Student: The target is a WYL domain-containing protein from Oscillospiraceae: MEHEYSKREVCSPQIPQKELKFDDYFSTDIIHLKAIFPKSEKYRLIEEFGIDCYYVTDDGNLLFEWDFASYSNMQSWVFSFGDKVIVLEPLKLCKNRKQQAENIAKKETEYDI

The starting nanobody, numbered sequentially like the target, is: QVQLVESGGGSVQAGGSLRLSCAASGSVFILFFMGWFRQAPGKEREGVAALRVGSDGTYYADSVKGRFTVSLDNAKNTVYLQMNSLKPEDTALYYCAATTRKTDDVLDPSKYAYWGQGTQVTVSA

A model of the two together, with the target as the first chain:
């Protein structure tokens, strides 16, 4: 019984990824962000991270990848983009963002109708 | 872009204590390690102590273990170096430094991208 690929959990499973689970115990606390940014955010990304933080996708968007030391720092920074960013990894961030968006929408309906 | 500003240096007699501070500003969300380095006259810069931002991981040079403690105040983005039982050989210019990438050589100054201007520590016999 062999799983052809072990893949990191992703927010969109349309593109399978190989997960490196055999040698990740040293990197279990590495927080890898993979996300799609619109082209309009290019210079903000370069200013903060340098030119090697993204690839240009076929549709002209930016596929960003970076290893963060702090989950909370990564999360706060990603949230500052609002709905402009599409998070692909980590799945925890995707779930947190979805839950927070649902909570915000619910609260706005409950209190300001 | 990250700026680092050290403070807390000074003169003290052997056996005394000092606490150094390093305030980080700018794009602090990308920092991976923050640490302290020192350079005595005529010597190469050496790693003293460092920590990983957002975790309990700390790293110390053998010469300071048990005497120095590195810590981080996340709310202020400020790293501290508590120096106890100071010796004349601790006399040096102390630098705060930070990197934005993981490294296995946490006390290697060549791995650090951001540096403060340094604060002098002088320990008299």
């Amino acid at each position: 019984m062999e799983h052809e690929y072990s893949k990191r959990e992703v927010c969109s499973p349309q593109i399978p990824q190989k997960e490196l689970k055999f040698d990740d115990y040293f990197s279990t606390d590495i927080i890898h962000l993979k996300a799609i940014f619109p082209k309009s955010e290019k210079y903000r990304l370069i200013e903060e991270f340098g030119i090697d933080c993204y690839y240009v996708t076929d549709d002209g968007n930016l596929l960003f990848e970076w290893d963060f030391a702090s989950y909370s720092n990564m999360q706060s920074w990603v949230f500052s983009f609002g709905d402009k960013v599409i998070v692909l990894e980590p799945l925890k961030l995707c779930k947190n963002r979805k839950q927070q968006a649902e909570n915000i929408a619910k609260k706005e309906t409950e209190y300001d109708i | 872009q990250v700026q680092l500003v050290e403070s807390g240096g000074g003169s003290v007699q052997a056996g005394g204590s000092l606490r150094l501070s390093c305030a980080a500003s700018g794009s602090v969300f990308i920092l991976f390690f923050m640490g302290w380095f020192r350079q005595a006259p005529g010597k190469e810069r050496e790693g003293v102590a460092a920590l990983r931002v957002g975790s309990d991981g700390t790293y110390y040079a053998d010469s300071v273990k048990g005497r120095f403690t590195v810590s981080l105040d996340n709310a202020k983005n400020t790293v501290y170096l508590q120096m106890n039982s100071l010796k004349p050989e601790d006399t040096a210019l102390y630098y705060c430094a930070a990197t934005t990438r993981k490294t296995d050589d946490v006390l290697d100054p060549s791995k650090y991208a951001y540096w403060g201007q340094g604060t002098q520590v002088t320990v008299s016999a």

Tutor: All structures and binding outcomes here are predictions, with no measurements behind them.

Student: What does the first candidate, F32L+R52D, do?

Tutor: It is predicted to impair binding severely. In the starting nanobody, F32 in CDR1 rests against target F68 and A69, while R52 in CDR2 forms a salt bridge with target D29 and hydrogen bonds to the backbone of D29 and A69. The candidate has no reliable pose. An aspartate may repel D29, and leucine offers less surface than a ring, but their effects cannot be separated.

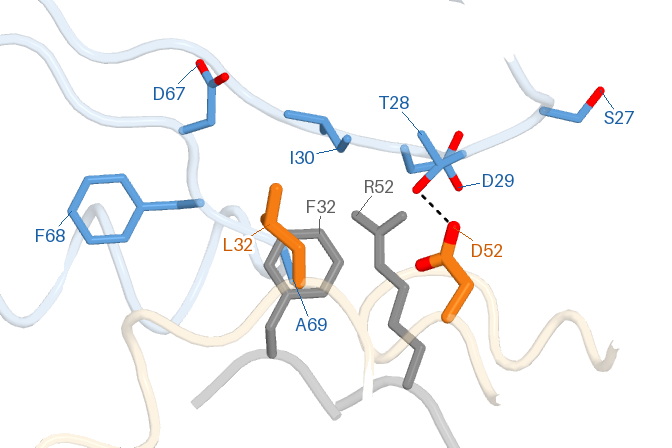
F32L+R52D near target D29, F68 and A69, with old side chains gray, new ones orange and target residues blue. In every panel, a dashed line is a polar contact in that particular model; the description keeps to bonds found in a majority of the models.

Student: What about S27K in CDR1?

Tutor: Predicted binding is essentially unchanged, so the start remains the running best. The serine's hydrogen bond to target E48 gives way to lysine packing against the same residue, and binder F32 gains contact with target D67. Despite the opposite charges, no salt bridge appears.

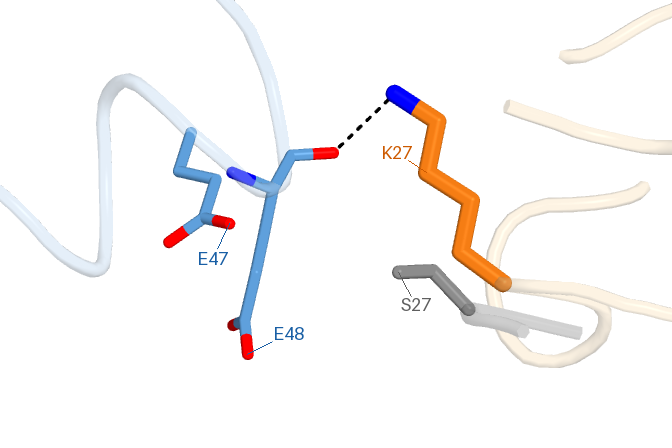
S27K beside target E47 and E48.

Student: And R52L on its own?

Tutor: That is predicted to impair binding. Leucine cannot reproduce arginine's salt bridge to target D29 or its hydrogen bonds to the target backbone. Their loss is a plausible cause, though the candidate's placement is too uncertain to say what leucine touches.

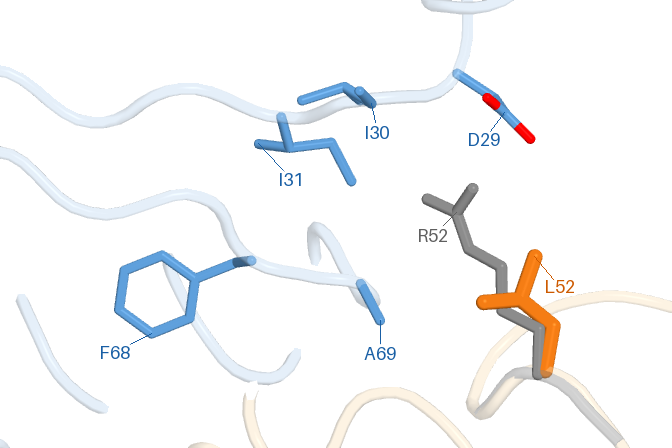
R52L laid onto the earlier pose, near target D29 and A69.

Student: How does G57D in CDR2 fare?

Tutor: It is predicted to improve binding and becomes the running best. Neither glycine nor aspartate holds a steady target contact here, so direct contacts don't explain the gain. The pose does shift: binder F29 leaves target E48 and F49 and picks up S76, while binder I30 gains target E48 and W77. Aspartate may restrict a loop that glycine leaves flexible.

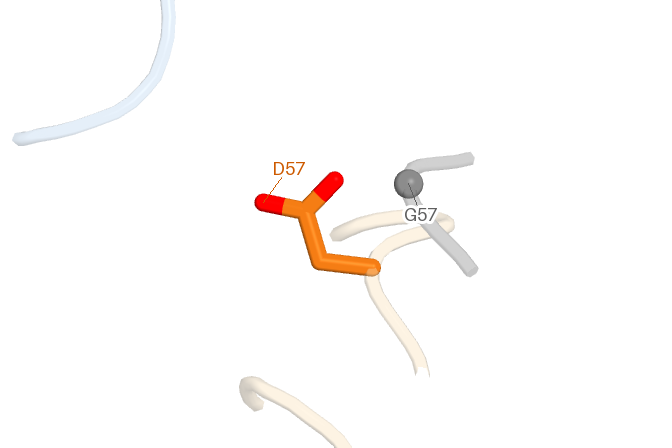
G57D, with no target residue close enough to draw.

Student: With D57 carried forward, what does F29L do?

Tutor: This CDR1 substitution is predicted to improve binding, giving a new running best. Leucine keeps the ring's contacts with N73, S76 and W77 on a target helix. Binder I30 gains target F68, although R52 loses its hydrogen bond to the backbone of target A69. A smaller hydrophobic group may cover the helix while letting its neighbor settle in.

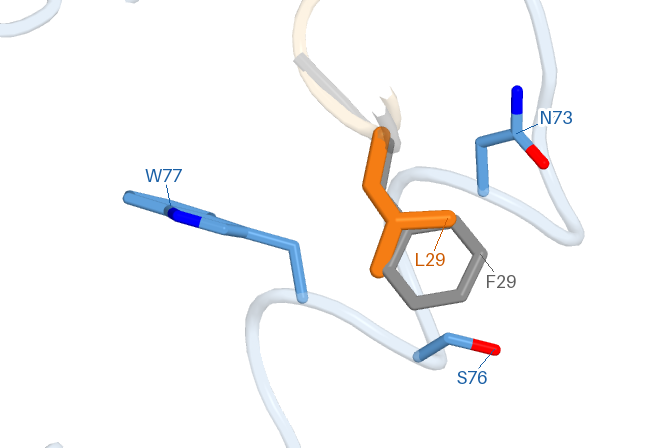
F29L against target N73, S76 and W77.

Student: What happens with G54R in CDR2?

Tutor: A large impairment of binding is predicted. Glycine only grazes target S27 and S70, whereas arginine lies against S70 and hydrogen bonds to N73. Elsewhere, R101 in CDR3 loses its hydrogen bond to the backbone of target F49. Accommodating the bulk may disturb other loops, so new local contacts need not mean a better interface.

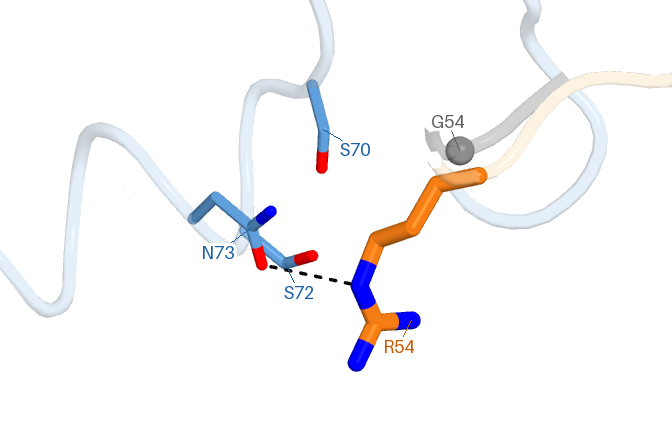
G54R near target S70, S72 and N73.

Student: How about an aromatic residue, with R52Y?

Tutor: It is predicted to impair binding. In the running best, R52 hydrogen bonds to the backbone of target T28 and touches A69. Tyrosine bonds to the backbone of target D29 instead and contacts D29 and A69. The pose shifts, moving binder L29 off target S76 toward E48 and F49, and binder I30 loses E48. That partly reverses the rearrangement seen with G57D, which may explain the cost.

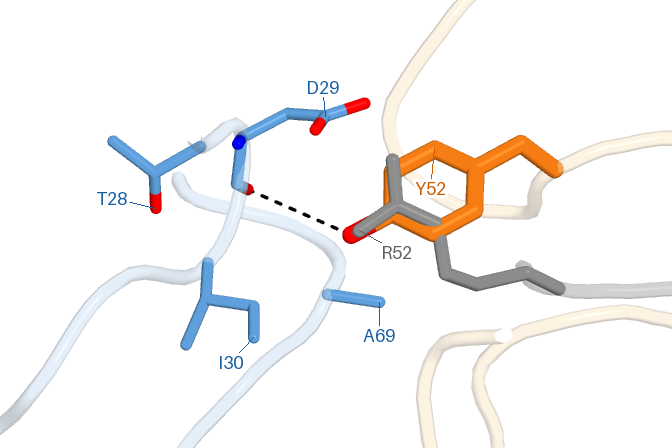
R52Y beside target T28, D29 and A69.

Student: What does L29P do?

Tutor: Proline is predicted to impair binding sharply. Of leucine's three target partners it keeps only N73, losing S76 and W77. Binder I30 also loses target F68, though Q1 in the framework gains target E47. Proline probably lacks the reach to cover the helix, and it may bend CDR1 as well.

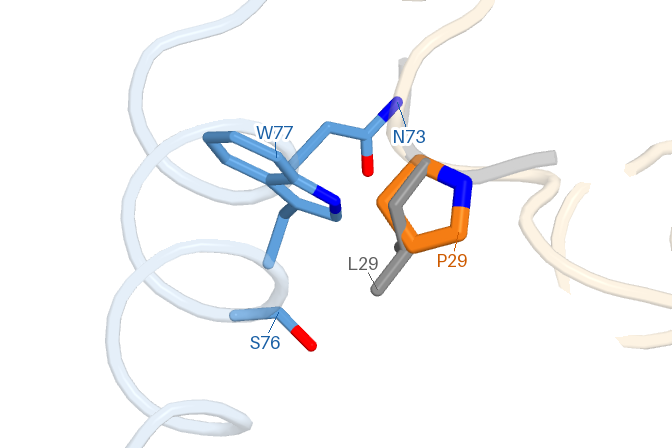
L29P facing target N73, S76 and W77.

Student: And R52I?

Tutor: Binding is predicted to stay about level, so the running best keeps R52. Isoleucine trades the bond to target T28's backbone and the A69 contact for packing against target F26 and T28. Binder S55 and D57 gain hydrogen bonds to target T28 and S27, respectively, while binder I30 loses target F68. The new CDR2 contacts may compensate for arginine, suggesting that a positive charge is not essential here.

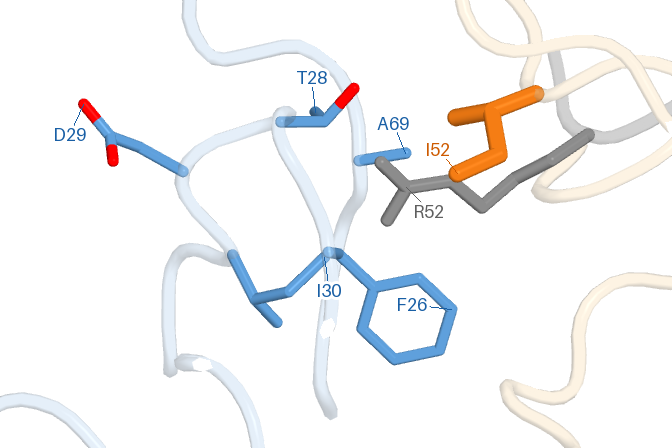
R52I among target F26, T28, D29 and A69.

Student: What comes of L29Y+R52L?

Tutor: The pair is predicted to impair binding greatly. Tyrosine still meets target N73, S76 and W77, and leucine still meets A69, but the hydrogen bond to target T28's backbone disappears, as does binder I30's contact with target F68. Either the larger ring or the missing bond could matter.

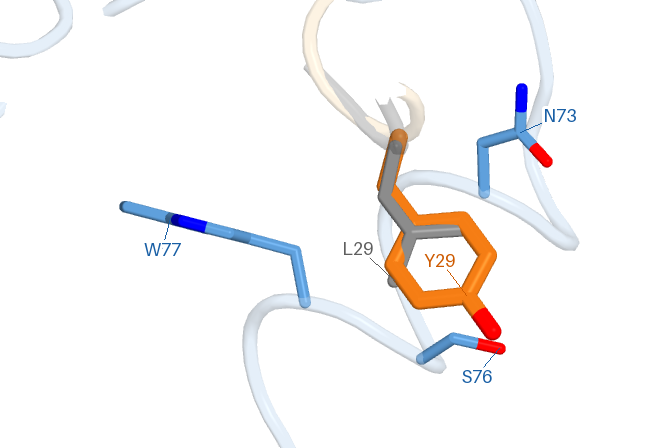
The L29Y substitution of this pair, by target N73, S76 and W77.

Student: What about a small polar residue, with L29S?

Tutor: The prediction is a severe impairment of binding. Serine touches target N73 alone, giving up S76 and W77, and no other contacts change. This is the cleanest sign that binder position 29 needs enough nonpolar surface to reach along the helix to the tryptophan.

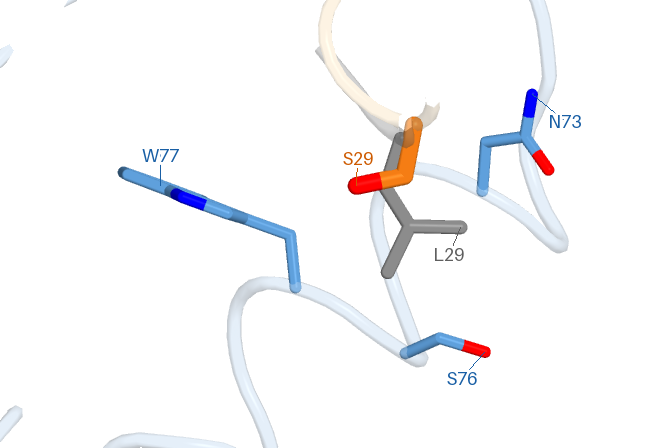
L29S alongside target N73, S76 and W77.

Student: How does I30T+G54S turn out?

Tutor: It is predicted to impair binding heavily. In the running best, binder I30 nestles among target E48, F49, F68 and W77, and G54 lies at the edge of target S27 and S70. No dependable pose emerges for the candidate. Threonine reduces hydrophobic surface and serine limits backbone freedom, but neither can be singled out.

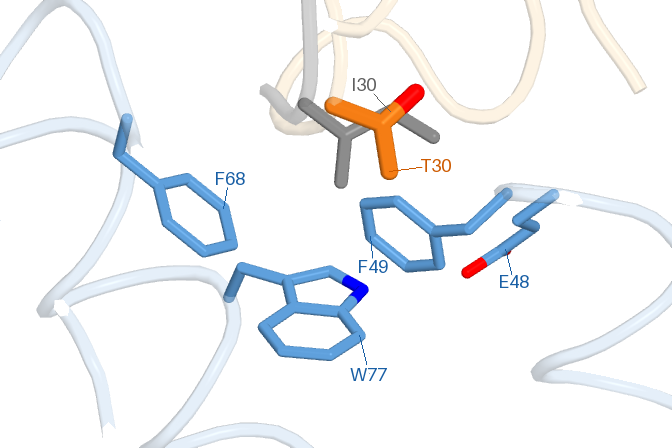
I30T from this pair, laid onto the earlier pose near target E48, F49, F68 and W77.

Student: And L29V+F32D?

Tutor: Together they are predicted to impair binding drastically, leaving no trustworthy pose. In the running best, binder F32 covers target I30, D67, F68 and A69. Aspartate would put a negative charge on that largely nonpolar patch, close to acidic D67. Valine also shortens the side chain facing target N73, S76 and W77, so both may contribute.

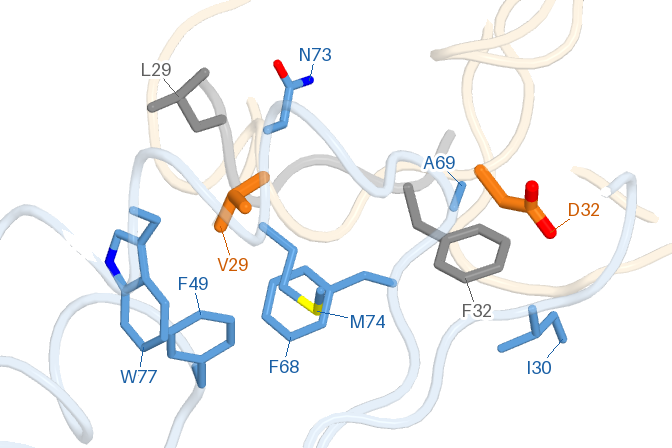
L29V+F32D with target I30, F68, A69, N73 and W77.

Student: What if phenylalanine returns, in L29F+R52A?

Tutor: That candidate is predicted to impair binding by a wide margin. Alanine has no steady contact to replace arginine's with target T28 and A69. The pose shifts, with F29 against target E48, F49, N73 and W77, while binder I30 loses target E48, F68 and W77. Binder D57 also approaches target D29, bringing like charges together. Any of these could be costly.

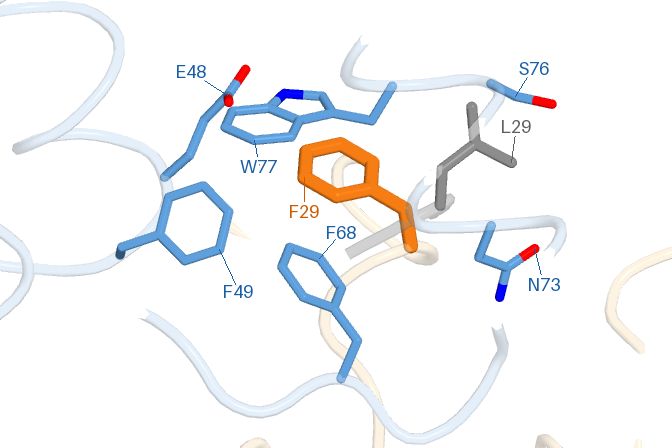
L29F from this pair, amid target E48, F49, N73 and W77.

Student: What does leucine's isomer do, in L29I?

Tutor: Even this is predicted to impair binding. Isoleucine retains target N73, S76 and W77, and binder Q1 gains target E47, but binder I30 loses target F68. Branching next to the backbone may fit less comfortably, which suggests that shape matters along with hydrophobicity.

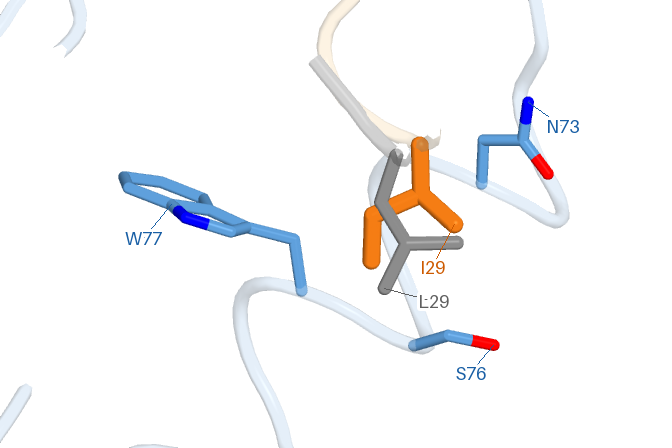
L29I near target N73, S76 and W77, with the old binder laid onto the new pose.

Student: What is the outcome of F32P+Y114R?

Tutor: These substitutions are predicted to impair binding strongly, and the nanobody cannot be placed with confidence. Proline removes the ring that covers target I30, D67, F68 and A69, whereas Y114 in CDR3 only brushes target E47 and E48. That makes F32P the likelier cause, though it is not isolated.

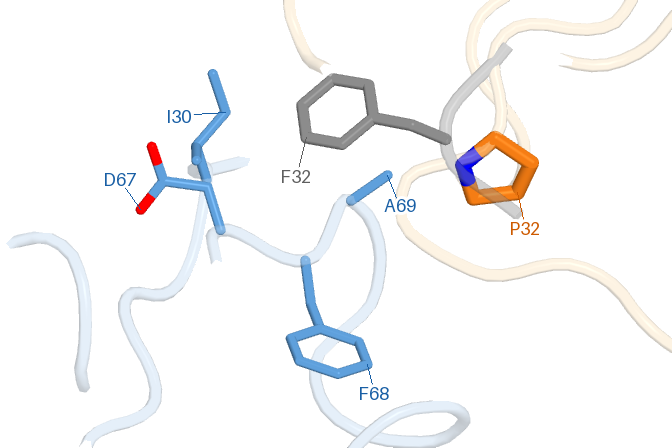
F32P from this pair, laid onto the earlier pose by target I30, D67, F68 and A69.

Student: How about I30D?

Tutor: It is predicted to impair binding severely, with no reliable pose. Aspartate would sit where isoleucine meets the rings of target F49, F68 and W77, next to acidic E48. Burying a charge beside a like charge is probably expensive.

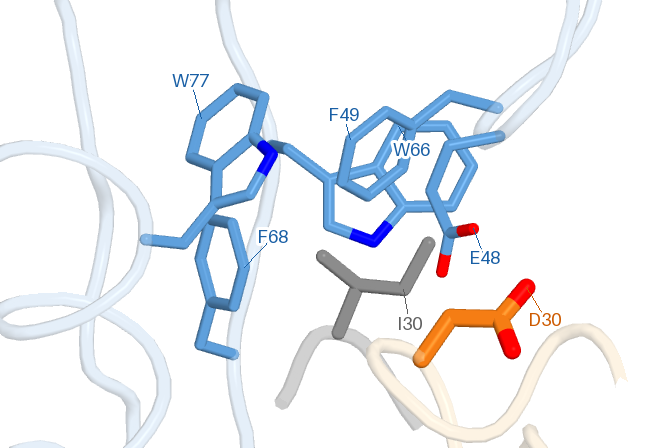
I30D near target E48, F49, F68 and W77.

Student: And I30T+V106A?

Tutor: This pair is predicted to improve binding and becomes the running best. Threonine keeps isoleucine's contacts with target F49, F68 and W77 and hydrogen bonds to E48, which suits a side chain with both a methyl and a hydroxyl. In CDR3, V106 has no steady contact, but A106 rests against target Y25 and bonds to it through its own backbone. Binder F32 and F33 gain target F26, and Q1 gains target E47. Since I30T also appears in the unfavorable pairing with G54S, the accompanying substitution seems to matter, and neither earns the credit alone.

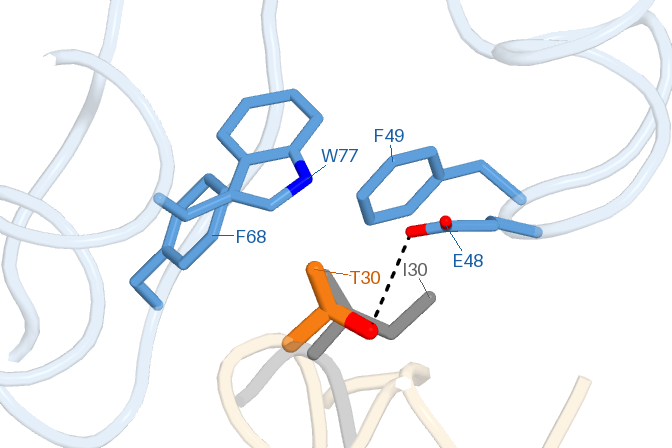
I30T from this pair, among target E48, F49, F68 and W77.

Student: Which design is best overall?

Tutor: The one carrying F29L+I30T+G57D+V106A. It has a confidently modelled interface and is predicted to bind far better than the start: QVQLVESGGGSVQAGGSLRLSCAASGSVLTLFFMGWFRQAPGKEREGVAALRVGSDDTYYADSVKGRFTVSLDNAKNTVYLQMNSLKPEDTALYYCAATTRKTDDALDPSKYAYWGQGTQVTVSA

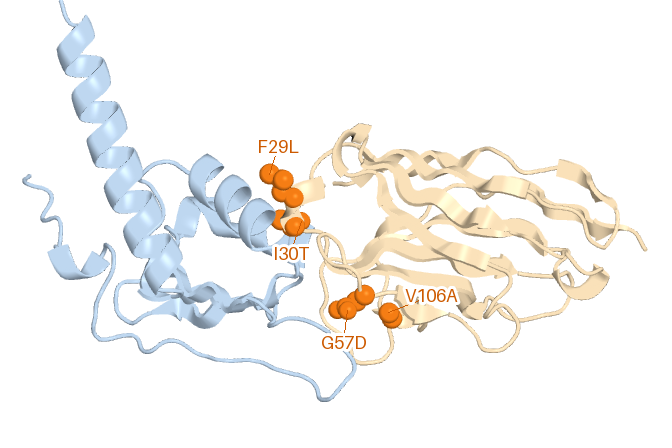
The final complex, with the target pale blue, the binder pale orange and side chains that differ from the start as orange spheres.

Student: So what does this target want from a binder?

Tutor: The predictions favor a CDR1 fitted closely to the target's aromatic surface. Leucine is the best residue tried at binder position 29, against target N73, S76 and W77. Position 30 suits a compact, uncharged side chain against target F49, F68 and W77: isoleucine, or threonine when paired with A106. Position 32 appears to want its phenylalanine, although it is only ever replaced alongside another substitution.

In CDR2, R52 hydrogen bonds to target T28, D29 and A69 in the final model, and isoleucine is the only replacement tried that keeps pace. Binder D57, Y59 and A106 engage the target loop from Y25 to S27. CDR3 adds hydrogen bonds from T100 and salt bridges from R101 to target D52 and from K102 to target D67, though no candidate varies those three binder residues.

The predictions argue against proline or serine at binder position 29, aspartate at 30, leucine or tyrosine at 52, and arginine in place of G54. They favor keeping the nonpolar center snug, with hydrogen bonds and salt bridges arranged around it.